A surface that mixes tyrosine and leucine with charged and amide side chains poses a double problem for a binder, which must cover the nonpolar patches while giving partners to any polar groups it shields from water. The site considered here, on spore-associated protein A from Streptomycetaceae, is such a surface, built from strands and their adjoining loops.

Target sequence: MNGTYNGSCGAGYSEIDSLDISGYGRTFLTWNKSNGYNCVVTQKYGANDGPVALYYMTAWIQRTADGFEEEDKNLYRHYAGPVYANGRATCINWGGYVDDAPTGAYQFRSHCG

Starting minibinder, 78 residues: RESADDIEALREFAERQAEKYAKDGDEKVAEILRKMLEGKPLTDEDMEYLLKIRDKHGGESLISFAESIRELLDSEEQ

This is the structural model for those sequences.
Amino acid sequence: MNGTYNGSCGAGYSEIDSLDISGYGRTFLTWNKSNGYNCVVTQKYGANDGPVALYYMTAWIQRTADGFEEEDKNLYRHYAGPVYANGRATCINWGGYVDDAPTGAYQFRSHCG
Amino acid sequence: RESADDIEALREFAERQAEKYAKDGDEKVAEILRKMLEGKPLTDEDMEYLLKIRDKHGGESLISFAESIRELLDSEEQ
């Protein structure tokens, strides 16, 4: 498994899942059991990882129950996010993208509850 | 995360994007990116071309570049 969650969701959030983005990066899903929030951070790794170069990167989360969503997208050096949604009593859609991957990595109707 | 905050990093990004599209025979992207780096206005034709980019992430990355350039140039006018 390439890429290690960097803690950007903050205290209380623990990684519960992740998806590889075609070898360009990894998007991480975290959970805070104290407040019921999920958080997504998308991190670059591999050949394009470095201290200077900018790449288009996104982190995205959405609740299926009511459609609330949050997305962070920009030219970033290291990671996109954090983005948050309360995940109690709902499934979530989530994921991210790192340029120049051919596709992003996303999971739908997951982690219900 | 460190977003775009210097012109050299944005220029390097633009060079990679120009090369990416040139491999597919598309030189128009390079012209548009140079206009953005120079603070020049885009024509209606330029905008229409950017809207035709079918790679969703490719189009979004160029829009993010435009926003980063605009923000950088605005901050230098103080």

The binder meets the site with its N-terminal loop and its first and fourth helices. Each variant is compared with the parent sequence, meaning the best design up to that point, and its replacements are carried forward only if it improves on that parent. Every structure described, and every gain, loss or lack of change in binding, is a computational estimate rather than a measurement.

The first variant has S to N at position 68, in the fourth helix, where the serine only grazes the target's N74 and L75. With the parent sequence as the baseline, the replacement raises predicted affinity. N68 forms a hydrogen bond to the target's N74, although binder H57 loses one to the target's Y106. The longer amide probably reaches a partner that serine cannot, and N68 is carried forward.

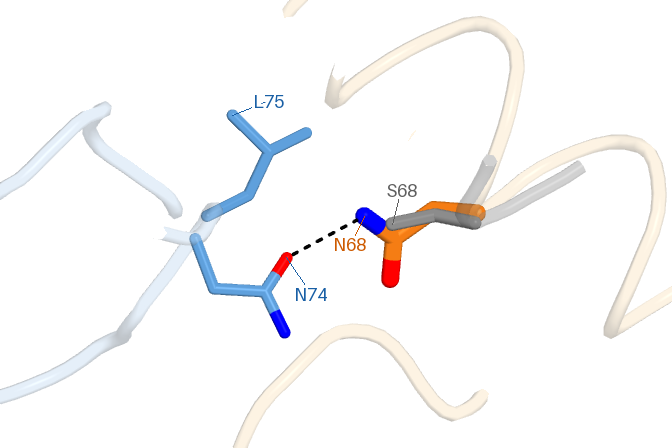
S to N at position 68 beside target N74 and L75, with the old side chain gray, the new one orange and target residues blue. Only one of the repeated predictions is pictured each time, with dashes for its possible hydrogen bonds; the text counts only contacts that most of the models share.

The next variant combines R to S at position 1, D to E at 5, H to P at 57 and S to A at 61. R1 forms a salt bridge with the target's D72 and lies against its Y76 and Y79, while D5 pairs with target R77, H57 touches target Y97 and S61 touches target Y56. In the presence of these replacements, modeled binding appears greatly diminished. No reliable bound arrangement emerges. Losing the arginine and placing proline in a helix are both plausible causes.

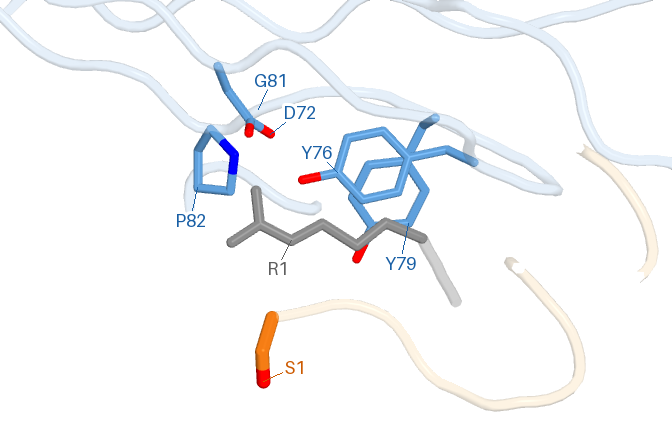
R to S at position 1, with the variant laid onto the earlier design's pose near target D72, Y76, Y79, G81 and P82.

E to I at position 60 and S to N at 61 alter neighbors that both rest against the target's Y56, the glutamate also hydrogen bonding to it. The modeled complex suggests that the pair loosens binding. I60 keeps the contact without the hydrogen bond, while N61 adds a bond to the target's D99. That new bond apparently does not offset the other effects of the pair.

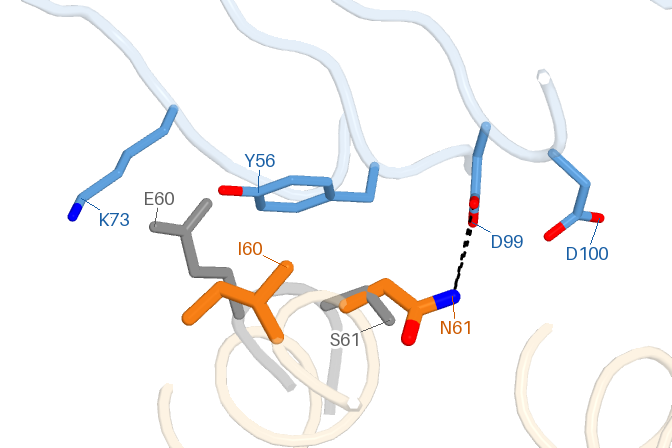
E to I at position 60 and S to N at 61, with target Y56, K73, D99 and D100.

Another variant has S to A at position 61 and S to I at 64. Both serines lie against the target's Y56, and S64 also meets its L75. On this prediction, the replacements would make binding stronger. A61 stays against the tyrosine, I64 spans target Y56, N74 and L75, and binder E60 gains a salt bridge to target K73. Nonpolar side chains probably suit this patch better than hydroxyls, which are costly to strip of water. Both enter the parent sequence.

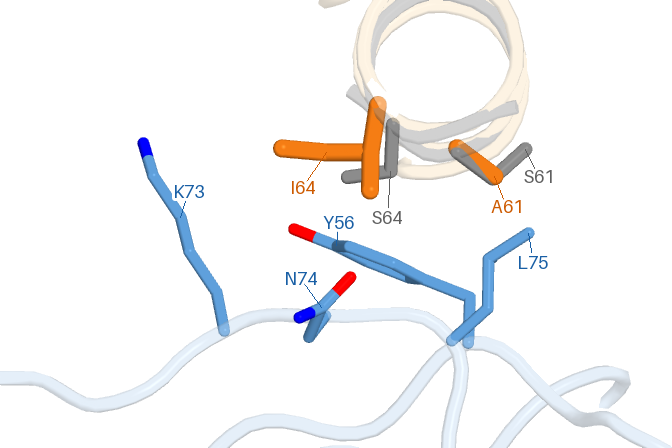
S to I at position 64 and S to A at 61, with target Y56, K73, N74 and L75.

R to A at position 1 removes the side chain that engages the target's D72, Y76 and Y79, and A to M at 4 enlarges one that skims its L54 and L75. Against the parent sequence, the pair lowers predicted affinity. M4 settles against target L54, but A1 loses the salt bridge and the Y79 contact, and binder E2 loses hydrogen bonds to target R77 and H78. The arginine may help hold the neighboring loop in place.

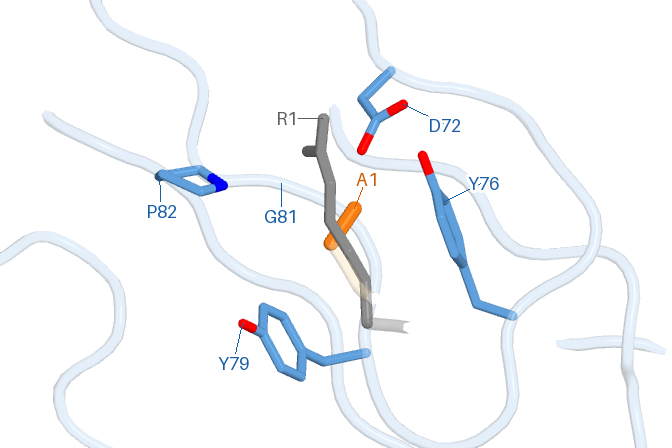
R to A at position 1, with target D72, Y76, Y79, G81 and P82.

S to W at position 3 is joined by R to I at 16, E to L at 60 and F to I at 65. On the target, S3 touches Y76, R16 meets Y55 and the backbone of L54, E60 binds Y56 and K73, and F65 touches L75. Modeled binding appears sharply diminished. The binder cannot be placed with confidence. Crowding by tryptophan or the loss of polar bonds could be responsible.

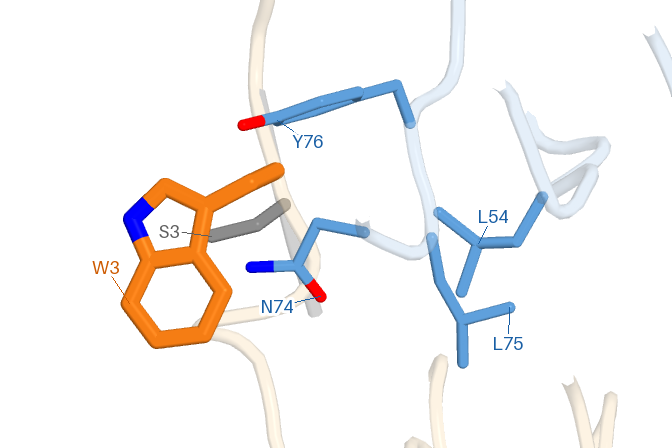
S to W at position 3, with target L54, N74, L75 and Y76.

The following variant has R to A at position 1, E to I at 2, E to D at 12 and I to L at 64. R1 and E2 hold the target's D72 and its loop around R77 and H78, E12 brushes its A53 and L54, and I64 covers its Y56, N74 and L75. The model suggests that these replacements loosen binding severely. No dependable complex results, perhaps because adjacent polar anchors disappear together.

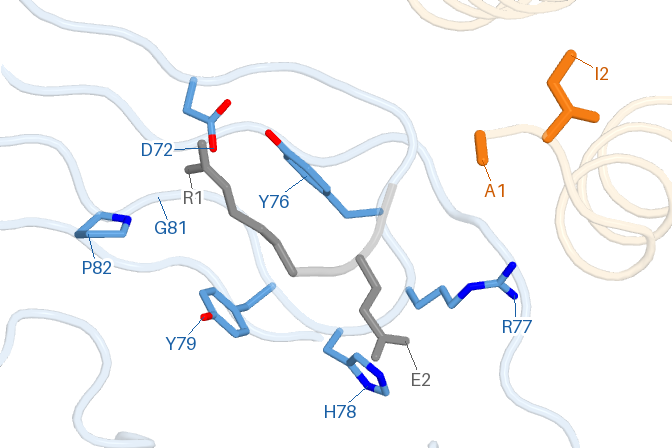
R to A at position 1 and E to I at 2, with the variant laid onto the earlier design's pose near target D72, Y76, R77, H78, Y79, G81 and P82.

R to K at position 16 and K to E at 20 accompany E to L at 60 and F to E at 65. K20 forms salt bridges with the target's D99 and D100, while R16, E60 and F65 contact its L54 and Y55, Y56 and K73, and L75, respectively. On this prediction, binding would be far weaker. The binder's position becomes uncertain. Carboxylates would now face both the aspartates and a leucine, inviting repulsion and costly burial of charge.

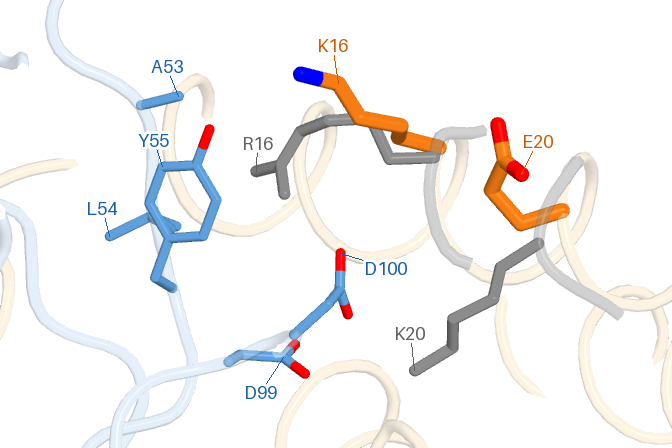
R to K at position 16 and K to E at 20, with the variant laid onto the earlier design's pose near target A53, L54, Y55, D99 and D100.

R to F at position 16 exchanges the donor to the target's L54 backbone for an aromatic ring, and H to L at 57 changes the residue against its Y97. Relative to the parent sequence, predicted affinity falls steeply. F16 touches target V52 instead, and L57 extends over target Y97, P102 and T103. These added nonpolar contacts seem a poor trade for the arginine's hydrogen bond, though either replacement may contribute.

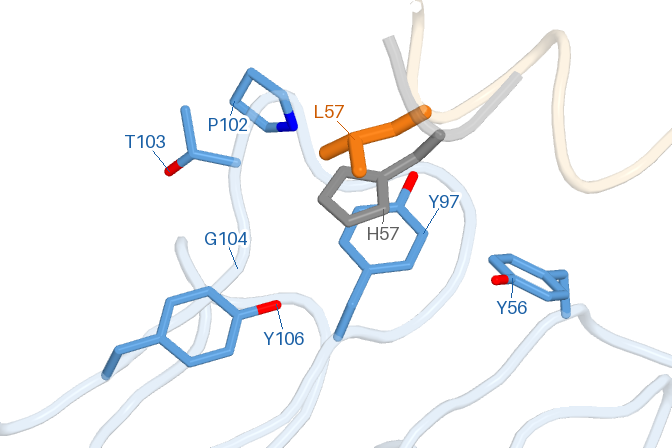
H to L at position 57, with target Y56, Y97, P102, T103, G104 and Y106.

E to I at position 2 comes with F to Y at 65. E2 hydrogen bonds to the target's H78 and R77 backbone, and F65 rests on its L75. With both present, modeled binding appears much diminished. Y65 keeps the leucine contact, but I2 disengages, and binder R1 and S3 lose contacts too. This points to an unsettled N-terminal loop, without clearing the new hydroxyl of blame.

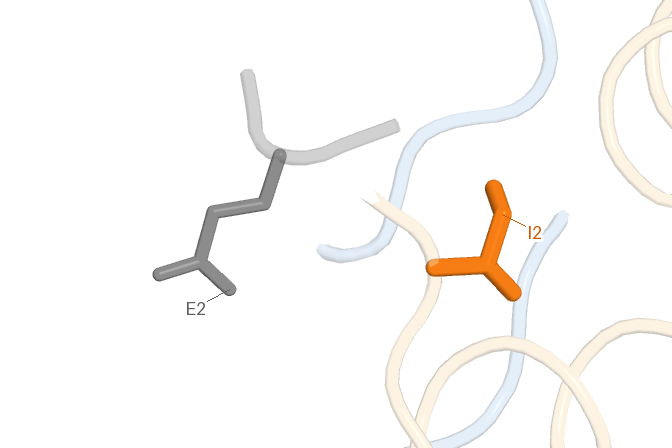
E to I at position 2, with the old binder laid onto the new pose and no target residue close enough to draw.

H to Y at position 57 and F to A at 65 change the rings that meet the target's Y97 and L75. The modeled complex suggests that they loosen binding greatly. Y57 finds no lasting contact and A65 hardly reaches the leucine, so the fourth helix probably loses support in both places.

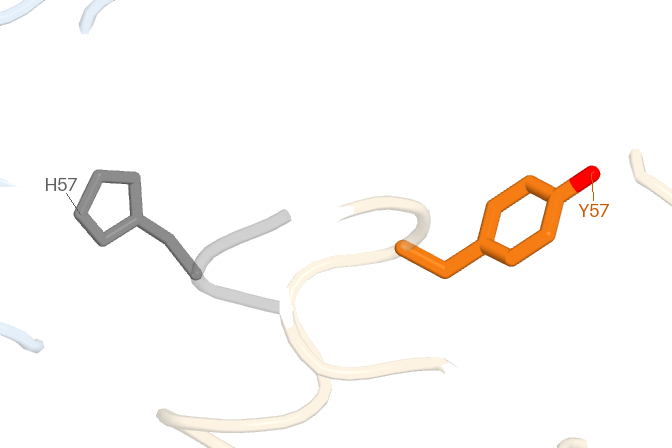
H to Y at position 57, with the old binder laid onto the new pose and no target residue close enough to draw.

N to D at position 68 converts the amide bonded to the target's N74 into a carboxylate of similar shape. On this prediction, the replacement would make binding weaker. D68 only skims target N74 and L75, and the hydrogen bond is gone. Since serine also does less well than asparagine, the position seems to need both reach and a neutral group able to donate a hydrogen bond.

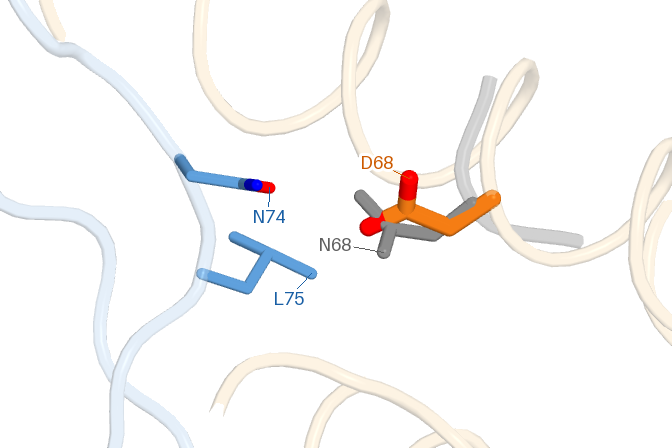
N to D at position 68, with target N74 and L75.

S to E at binder position 75 changes a residue of the fourth helix that has no sustained contact with the target. The replacement keeps predicted affinity near the parent's baseline. The glutamate likewise stays clear of the target, presumably in solvent, and is not carried forward.

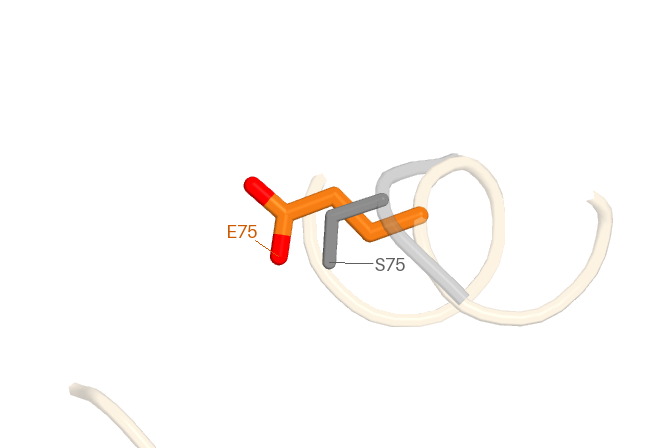
S to E at binder position 75, with no target residue close enough to draw.

R to D at position 16 reverses the charge of the residue that touches the target's Y55 and bonds to its L54 backbone. In its presence, modeled binding appears greatly diminished. D16 makes no persistent contact. Aspartate is short and cannot donate to a backbone carbonyl, which likely explains the loss. This lone replacement also makes position 16 a suspect in the earlier variants carrying isoleucine, lysine or phenylalanine there.

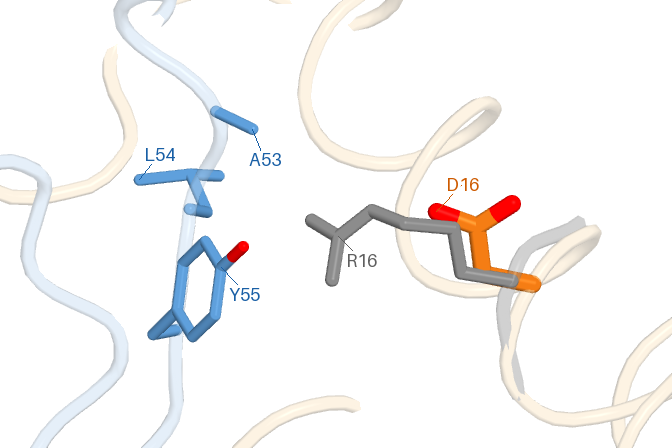
R to D at position 16, with target A53, L54 and Y55.

A further variant has F to Y at position 13, V to A at 29, E to M at 60 and F to L at 65. Both phenylalanines touch the target's L75, E60 binds its Y56 and K73, and V29 lies away from the interface. The modeled complex suggests that this combination tightens binding. Y13 contacts target L54, Y55 and L75 and hydrogen bonds to D99. M60 lies along target Y56 and K73, L65 still meets L75, and A29 remains out of contact. Tyrosine plausibly suits a border between nonpolar and acidic surface, but its share of the gain is not isolated. All four replacements are carried forward.

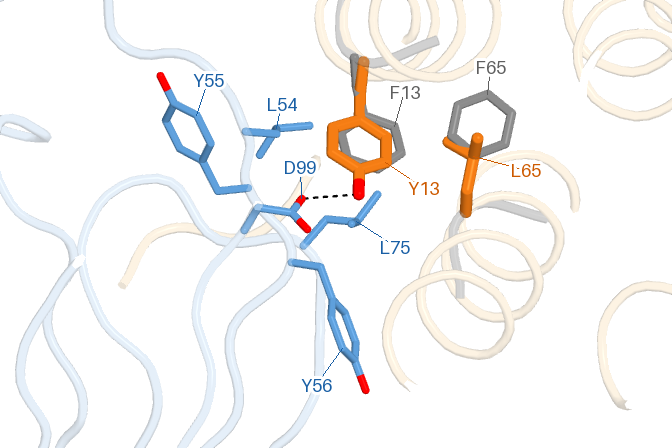
F to Y at position 13 and F to L at 65, with target L54, Y55, Y56, L75 and D99.

R to Y at position 1 is combined with L to M at 10, Q to S at 17 and H to Q at 57. On the target, R1 pairs with D72, L10 grazes L54 and L75, Q17 bonds to D100 and H57 touches Y97. On this prediction, binding would be much weaker. Y1, M10 and Q57 make only glancing contacts, S17 makes none that last, and binder D5 loses its salt bridge to target R77. The loss of polar links at separate parts of the site is a likely cause.

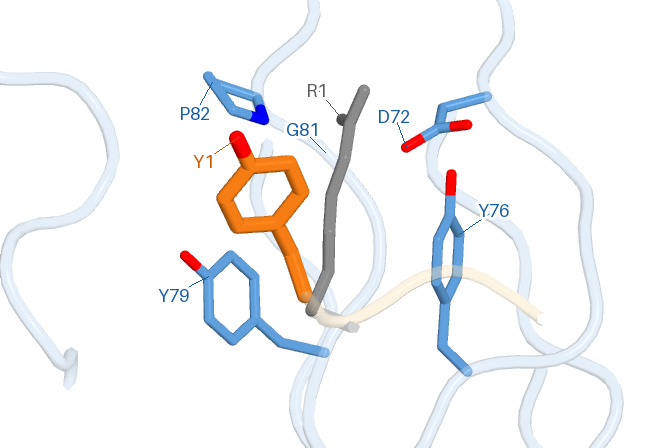
R to Y at position 1, with target D72, Y76, Y79, G81 and P82.

The best design overall carries Y13, A29, M60, A61, I64, L65 and N68. It has a confidently modeled interface and is predicted to bind far better than the starting sequence.

Final sequence: RESADDIEALREYAERQAEKYAKDGDEKAAEILRKMLEGKPLTDEDMEYLLKIRDKHGGMALIILAENIRELLDSEEQ

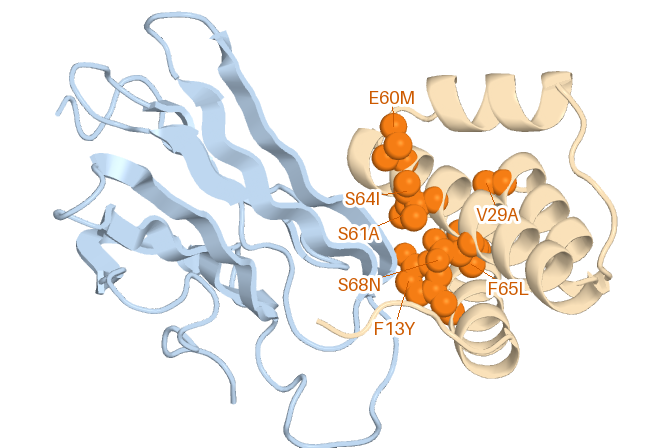
The whole final complex, with the target pale blue, the binder pale orange and side chains that differ from the start as orange spheres.

For this target, the predictions favor nonpolar coverage bordered by well-matched polar groups. In the fourth helix, methionine at 60, alanine at 61, isoleucine at 64 and leucine at 65 suit the patch around the target's Y56, K73, N74 and L75, although the evidence comes from combinations. Asparagine at 68 supplies a hydrogen bond to target N74, and histidine at 57 rests against target Y97.

In the first helix, they favor tyrosine at 13 between the target's leucines and D99, arginine at 16 for its L54 backbone, and glutamine at 17 and lysine at 20 for its D100. The N-terminal loop does best with arginine at 1 facing target D72, glutamate at 2 facing H78 and aspartate at 5 facing R77. The clearest things to avoid are aspartates at 16 and 68. Every variant that replaces binder R1, E2, R16 or H57 also fares worse in prediction, so these residues are best kept, even where a substitute offers more nonpolar contact.